The target is a type II toxin-antitoxin system RelE family toxin from Streptomyces.

Target sequence: MPLVLSRAAARALQRLERSDAREHARIREHLAEIEADPTGRHSTALVHLRGRRSRCGAWRLMYDLGDPIRVRTISHRRNAYAQKG

Starting nanobody, numbered sequentially along its chain: EVQLVESGGGLVQAGGFLRLSCELRGSSVNIYGVAWFRQAPGKEREFVAGMLISAYYAEFVKGRFTISRDNAKSTVYLQMSSLKPEDTAIYFCARGRDYEYPKRDGAPGYWGRGTQVTVSS

Computed backbone of the complex, before any changes:
């Protein structure tokens, strides 16, 4: 089931592609796993009706089930000092 | 400015092979979805294949075509095999305006001018 990216998720992928090619590749592989099995063992239901969370190493991927699956955010767990606008 | 340039079309016999190329100028290909569409004479433009993360194909493709990308060249390919006369069409590539590929004719995005594929019996 194809997925789409929010603007925030797409920008996170672009930044990662430029800064860390290996981690970028890992995240893309995990996005493919979400696309193939959006409610599998990697995935945790959120309080919101269609909301899901999945982890890939230190990264958290938040998405909504649907057609398409909508990836809302891709963020690093530890970001209090690492995030700059 | 984003431009999409298709190439690789031509005349082939039924059962033959072609690889179409779509070069995206002014855009990456790894975070934007890209799709191939085709339009036969007198018909509406129809979806063939799309890719953002994984490949997705129209039912009529039935494993005969493969979409792929080369990020370093900013290029998306459509490898076509077991071609039939019914595959005769102008083939267009399209990139979504947002971070998804177009799924239907008329969707917002950037569209190429197309490349002709003609399959003779």

All structures and outcomes here are computed predictions, not measurements.

## Design 1

What verdict would you give Y101E for binding the target? Unfavorable: predicted binding goes down.

The binder's Tyr101, in CDR3, only grazes target Pro2, yet with glutamate there the nanobody cannot be placed reliably. A charge may suit the nonpolar proline poorly, but so faint a contact explains little. The starting sequence remains the baseline.

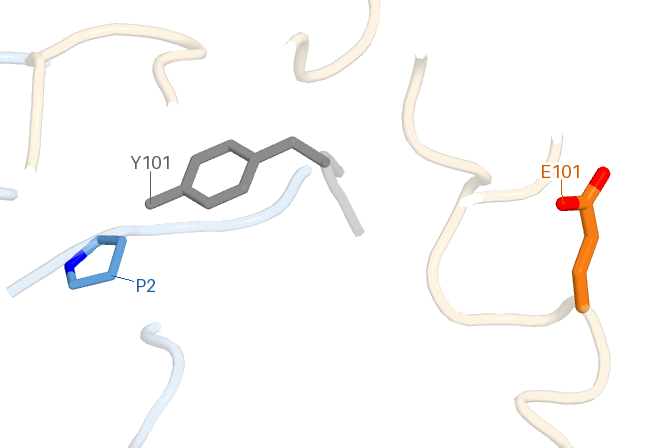
Y101E laid onto the baseline pose near target Pro2, with the old side chain gray, the new one orange and the target blue. The close-ups each come from a single predicted structure, whose polar contacts are dashed; the description keeps to bonds found in a majority of the models.

## Design 2

How should Y32L+Y99L rank against the baseline? Below it in predicted binding.

The binder's Tyr32, in CDR1, just brushes target Gln14. Its Tyr99, in CDR3, forms a backbone-to-backbone hydrogen bond with target Leu5 and lies against Leu5, Arg7 and Ala10. The variant has no dependable pose. Losing the better-connected ring at 99 is the likelier cause, though neither change is tested alone.

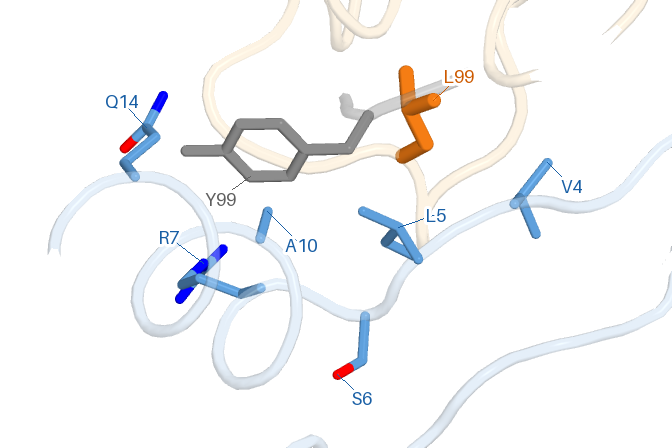
Y99L beside target Leu5, Arg7 and Ala10.

## Design 3

Is N30D+L52G bad news for binding? Yes, the prediction is far worse.

In the baseline, binder Asn30 of CDR1 hydrogen-bonds to target Glu17, binder Leu52 of CDR2 rests on target Leu3, and both backbones bond to target Arg28. The variant finds no convincing placement. Glycine removes a hydrophobic side chain and aspartate brings a negative charge near Glu17, so either could be responsible.

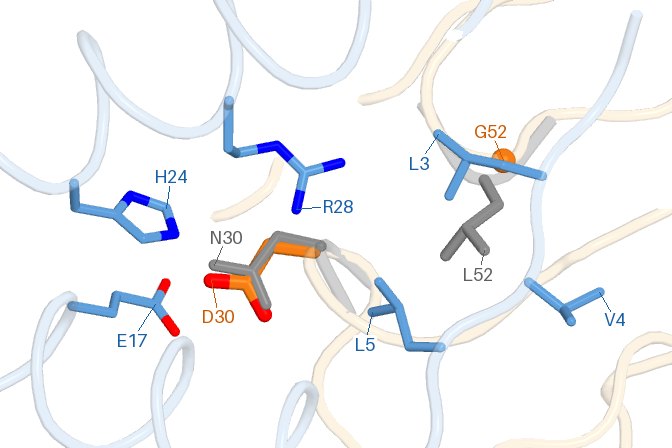
N30D+L52G laid onto the baseline pose, with target Leu3, Glu17 and Arg28.

## Design 4

Does S54M+Y56W reduce affinity for the target? No, predicted affinity increases, and this becomes the baseline.

Both changes lie in CDR2. Met54 gives up serine's side-chain hydrogen bond to target Glu35 but keeps the backbone one, and settles against Ala32 and Glu35 on the target helix. Tyr56 had no steady contact, whereas Trp56 meets target Met1, Pro2 and Glu35 and hydrogen-bonds to the last.

Elsewhere, binder Leu52 gains target Leu5, binder Tyr99 trades target Arg7 and Ala10 for Ser6 and Arg70, and binder Glu100 leaves target Val4. Covering more surface around Glu35 plausibly helps, but neither change can take sole credit.

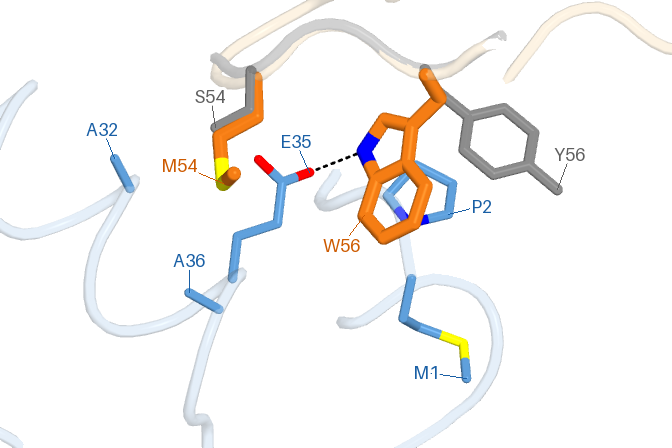
S54M+Y56W with target Met1, Pro2, Ala32 and Glu35.

## Design 5

Consider W56Y+Y101I: does it raise, lower or preserve binding? It raises predicted binding, and both changes enter the baseline.

The restored Tyr56 keeps tryptophan's contacts, including the hydrogen bond to target Glu35, and adds one to the backbone of target Met1. A hydroxyl can both donate and accept, which may suit this spot. Binder Tyr101 had come to touch target Pro2 and Val4, while Ile101 touches only Pro2.

Among other shifts, the binder's framework Asn71 gains a hydrogen bond to target Glu17, and its Asp98 loses a salt bridge to target Arg7. The gain could come from either change.

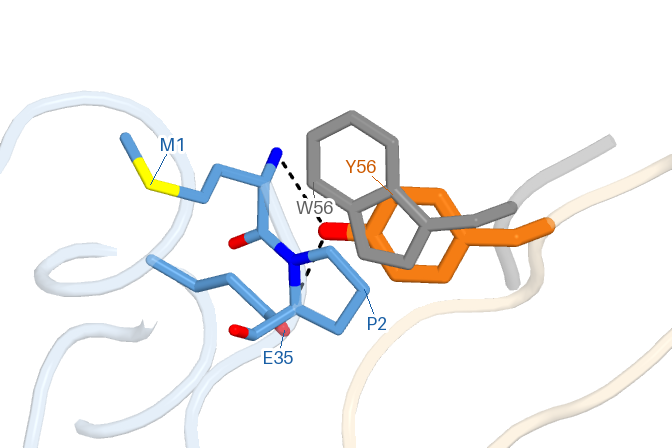
W56Y with target Met1, Pro2 and Glu35.

## Design 6

Would you expect L52I to loosen the binder's hold? Yes, the modelled hold loosens greatly, so Leu52 stays.

Leu52 nestles against Leu3 and Leu5 on the target strand while its backbone bonds to target Arg28. With isoleucine, no trustworthy pose emerges. The two side chains are alike in size and greasiness, so shape probably matters: branching next to the backbone may spoil the fit or distort the loop.

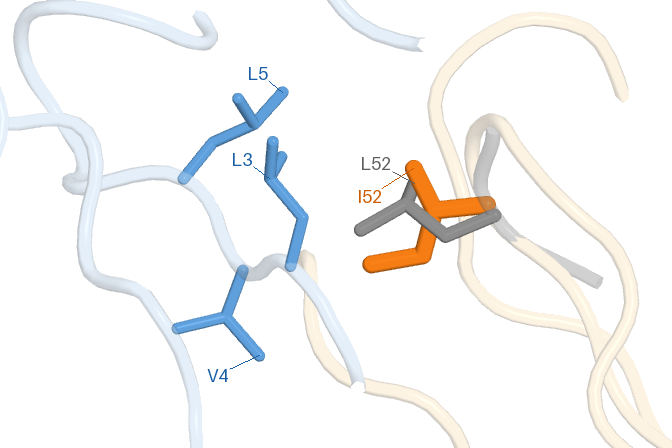
L52I beside target Leu3, Val4 and Leu5.

## Design 7

What is your verdict on N30D alone? Favorable: computed binding goes up, and Asp30 joins the baseline.

Asn30 hydrogen-bonded to target Glu17. Aspartate loses that bond and sits close to Glu17's like charge, but gains a salt bridge with target Arg28 and a hydrogen bond to target His24, while keeping its backbone bond to Arg28. The binder's Arg69 and Asn71 also press against target Arg28 and Glu17, respectively.

The new pairing appears to outweigh the repulsion. This points to L52G as the trouble in design 3, although the baseline differed then.

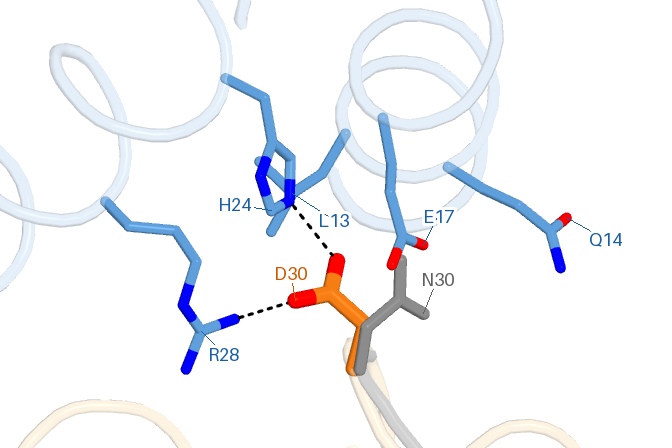
N30D among target Glu17, His24 and Arg28.

## Design 8

Where should I31L+K103Y rank against the baseline? Far below it in predicted binding.

Binder Ile31, in CDR1, fits against Ala10, Leu13 and Gln14 on a target helix, and binder Lys103, in CDR3, touches target Pro2. The variant's position is uncertain. The helix may prefer isoleucine's shape, or a ring at 103 may be awkward, and this pair cannot tell us which.

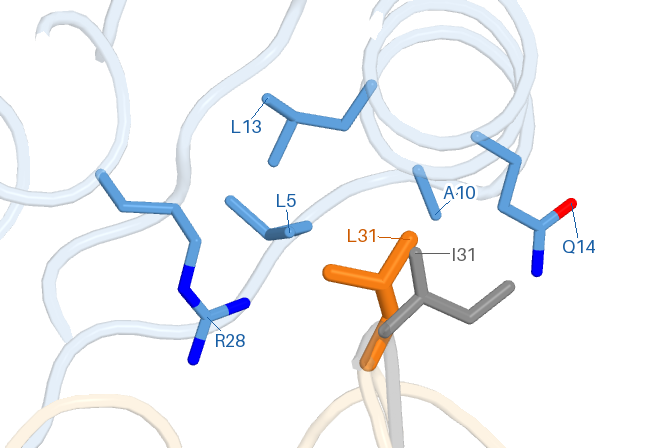
I31L with target Ala10, Leu13 and Gln14.

## Design 9

Does D30M+Y99W spell bad news for binding? Yes, very bad news in the prediction.

No credible complex is found. Methionine cannot reproduce binder Asp30's salt bridge with target Arg28. Tryptophan may also be too bulky where binder Tyr99 lies along target Leu5, Ser6, Arg7 and Ala10. Both could contribute.

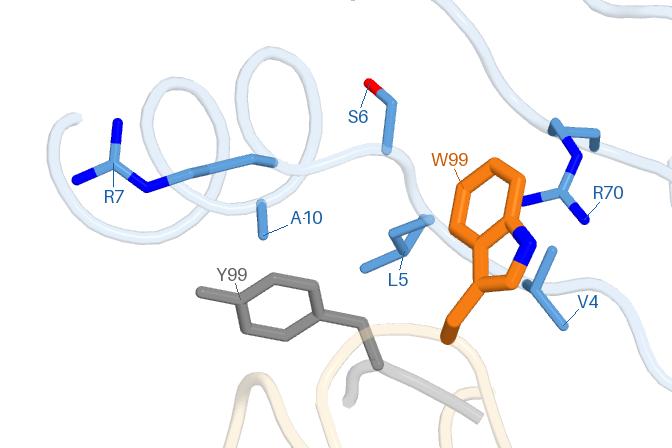
Y99W laid onto the baseline pose, with target Leu5, Ser6, Arg7 and Ala10.

## Design 10

Does Y56F+Y99R reduce affinity? Yes, predicted affinity falls sharply.

Binder Phe56 still touches target Pro2 and Glu35, but without the hydroxyl it loses the hydrogen bonds to Met1 and Glu35. Binder Arg99 keeps tyrosine's neighbors and bonds to the backbone of target Leu5, yet puts a positive charge beside target Arg7. Lost bonds and added repulsion are both plausible costs.

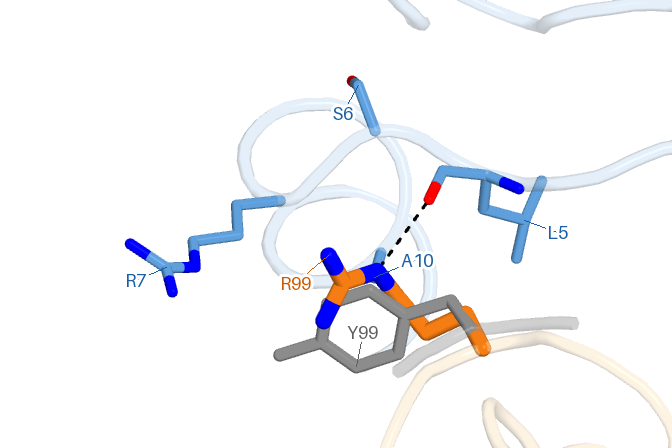
Y99R beside target Leu5, Ser6, Arg7 and Ala10.

## Design 11

Consider S28T+I53D: is binding raised, lowered or preserved? It is predicted to be greatly lowered.

Binder Ser28, in CDR1, scarcely reaches target Gln14, whereas binder Ile53, in CDR2, occupies a hydrophobic patch of target Leu3, Leu31 and Ala32. The variant cannot be positioned with confidence. Burying a carboxylate in that patch is the likelier problem, though threonine's effect is not separated.

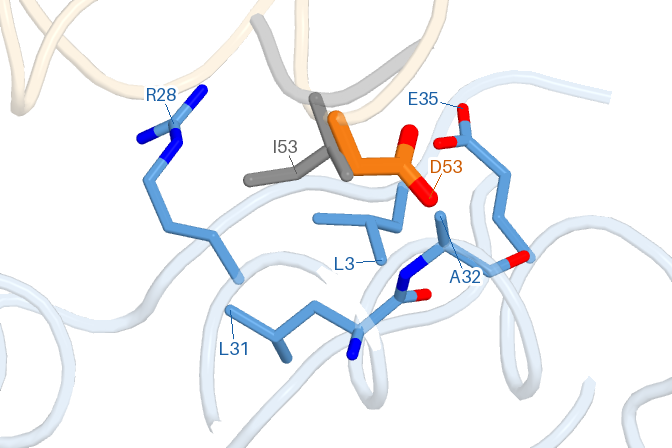
I53D laid onto the baseline pose, with target Leu3, Leu31 and Ala32.

## Design 12

Would you expect L52H+Y99H to loosen the hold on the target? Yes, the computed hold is far weaker.

The binder's Leu52 and Tyr99 both contact target Leu5, and with histidines in their place no reliable arrangement appears. Histidine is more polar than leucine and smaller than tyrosine, so it may cover this strand poorly from either position.

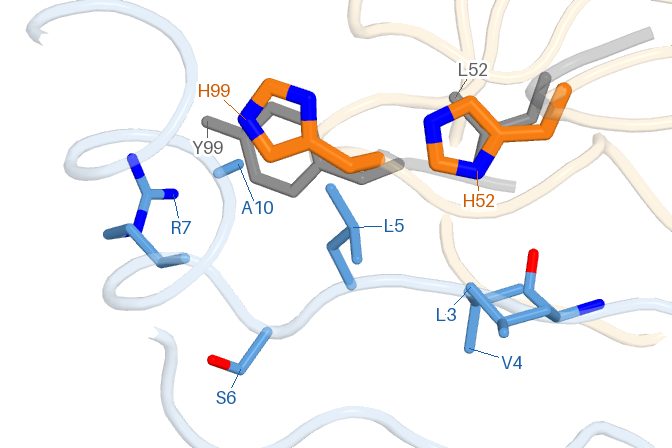
L52H+Y99H with target Leu3, Leu5, Arg7 and Ala10.

## Design 13

What verdict does D30G deserve? Unfavorable: modelled binding goes down, so Asp30 is kept.

Glycine retains the backbone hydrogen bond to target Arg28 but loses the salt bridge and the bond to target His24. Binder Arg69 also loses its packing against Arg28. Relief from target Glu17's charge and a new bond from binder Ser28 to target Gln14 apparently do not compensate, which suggests that the aspartate side chain itself is useful.

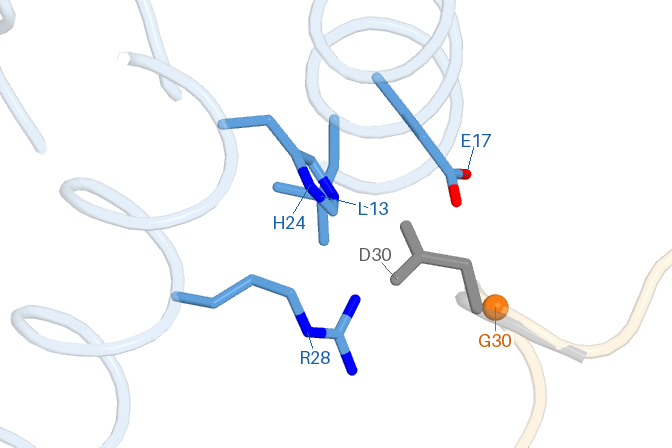
D30G among target Glu17, His24 and Arg28.

## Design 14

How should M54S+K103Y rank against the baseline? Far below it, by predicted binding.

Binder Met54 lies across target Ala32, Glu35 and Ala36. Serine regains its hydrogen bond to Glu35 but leaves that surface uncovered. Binder Tyr103 touches target Pro2 as lysine did. Farther away, binder Asp30 loses its salt bridge to target Arg28 and its bond to target His24. Nonpolar coverage at 54 may be worth more than a polar bond, but K103Y, also present in design 8, could share the blame.

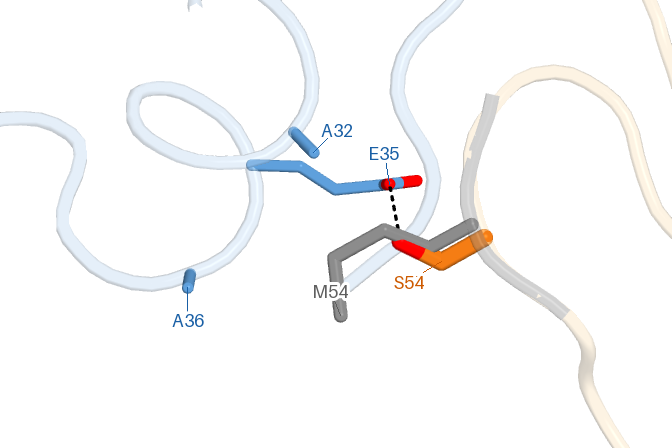
M54S beside target Ala32, Glu35 and Ala36.

## Design 15

Is D30W+Y99F bad news for the binder? Yes, predicted binding is much poorer.

Binder Trp30 spreads over target Leu13, Gln14, Glu17 and His24 and hydrogen-bonds to Glu17, but abandons target Arg28. The binder's Leu52 also loses its backbone bond to that arginine. Binder Phe99 keeps tyrosine's contacts except target Ser6. Disruption around Arg28 looks the larger cost, although the missing hydroxyl may matter too.

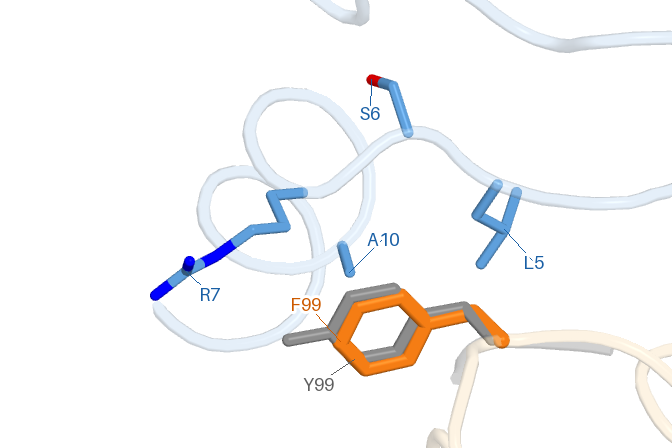
Y99F with target Leu5, Ser6, Arg7 and Ala10.

## Design 16

Does Y56N+Y99K reduce affinity for the target? Yes, computed affinity drops steeply.

The shorter Asn56 reaches only target Pro2, giving up Met1 and Glu35, and binder Met54 loses its backbone bond to Glu35. Lys99 preserves the backbone pairing with target Leu5 but no longer contacts Ser6 or Arg7. Either position may miss the broad face of its aromatic ring.

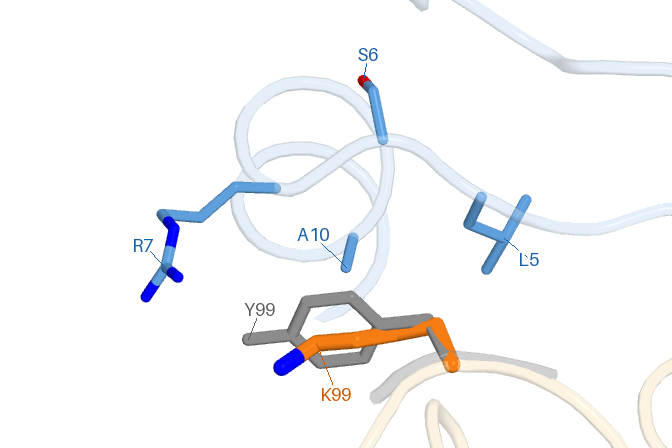
Y99K near target Leu5, Ser6, Arg7 and Ala10.

## Design 17

Consider Y56S+Y99L: does it raise, lower or preserve binding? It lowers predicted binding by a wide margin.

The nanobody has no well-defined placement. Serine is probably too short to span target Met1 and Glu35 as binder Tyr56 does. Leucine at 99 again accompanies a loss, as in design 2, but again alongside another change.

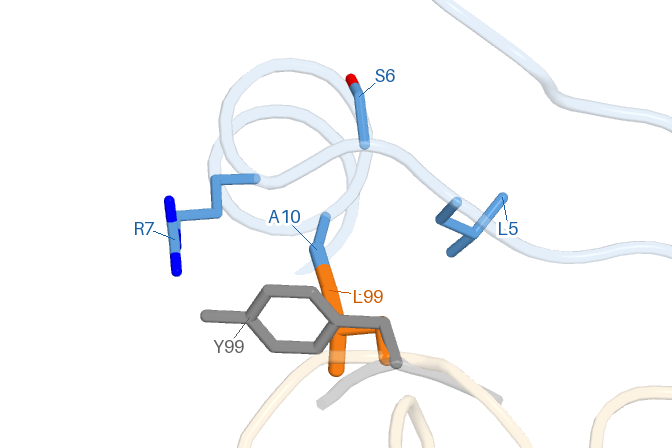
Y99L alongside target Leu5, Ser6, Arg7 and Ala10.

## Design 18

Would you expect Y56I+Y99G to loosen the binder's grip? Yes, the modelled grip is far looser.

The bound position is unresolved. Isoleucine cannot make binder Tyr56's side-chain hydrogen bonds to target Met1 and Glu35. Glycine removes the ring at 99 and may make the backbone that pairs with target Leu5 too flexible.

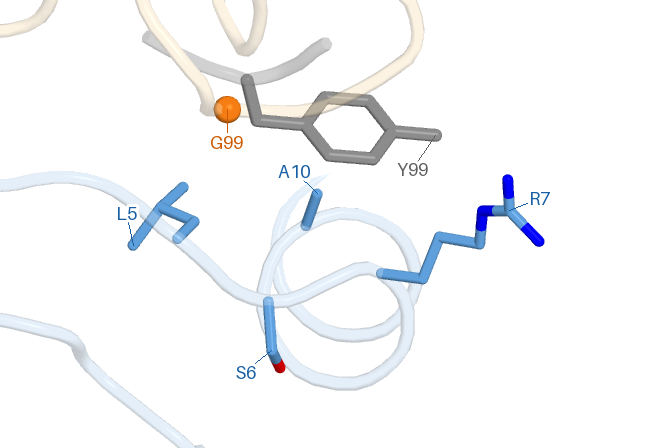
Y99G with target Leu5, Ser6, Arg7 and Ala10.

## Design 19

What verdict would you give L52E+K103R? Strongly unfavorable: predicted binding falls a long way, and the baseline stands.

No dependable complex results. Glutamate puts a charge where binder Leu52 meets the greasy target Leu3 and Leu5, while arginine preserves binder Lys103's charge near target Pro2. Given the sensitivity seen with L52I, L52E is the stronger suspect, though it is not isolated.

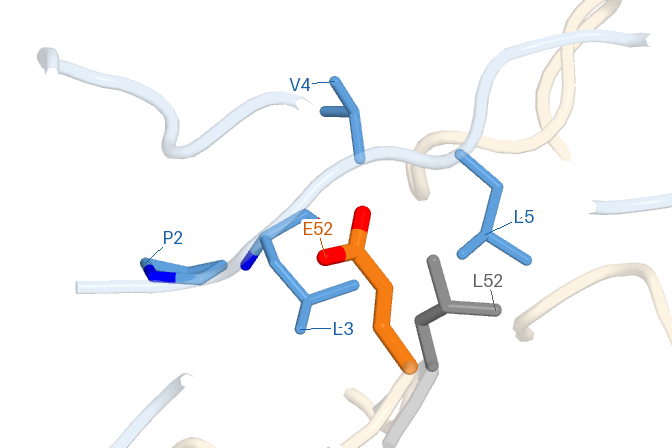
L52E laid onto the baseline pose, with target Pro2, Leu3, Val4 and Leu5.

## What the target wants

The best design is design 7, which carries N30D+S54M+Y101I relative to the start. It is predicted to bind far better than the starting nanobody, and its interface is modelled with confidence.

Final sequence: EVQLVESGGGLVQAGGFLRLSCELRGSSVDIYGVAWFRQAPGKEREFVAGMLIMAYYAEFVKGRFTISRDNAKSTVYLQMSSLKPEDTAIYFCARGRDYEIPKRDGAPGYWGRGTQVTVSS

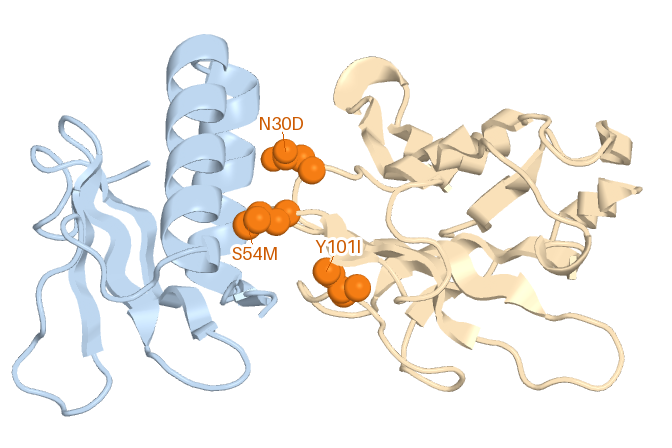
The final complex, with the target pale blue, the binder pale orange and side chains that differ from the start as orange spheres.

The predictions favor a closely fitted hydrophobic center: binder Leu52 on target Leu3 and Leu5, binder Ile53 on target Leu3, Leu31 and Ala32, and binder Ile31 on target Ala10, Leu13 and Gln14. Beside it, they favor aspartate at binder position 30, paired with target Arg28 and His24. Leu52 and Asp30 have the firmest support, because single changes test them.

Around that center, they favor a long nonpolar methionine at 54 along the target helix, tyrosine at 56 bonding to target Met1 and Glu35, and tyrosine at 99 with its backbone paired to target Leu5. Near target Pro2, the best design has a nonpolar isoleucine at 101 and keeps lysine at 103. These preferences rest mostly on paired changes and are less certain.

The predictions argue against glutamate at 101, glycine at 30 and even a subtle change of shape at 52. With less certainty, they also disfavor charges in the hydrophobic center, bulky residues at 30, a positive charge at 99 beside target Arg7, and every other replacement tried for binder Tyr99.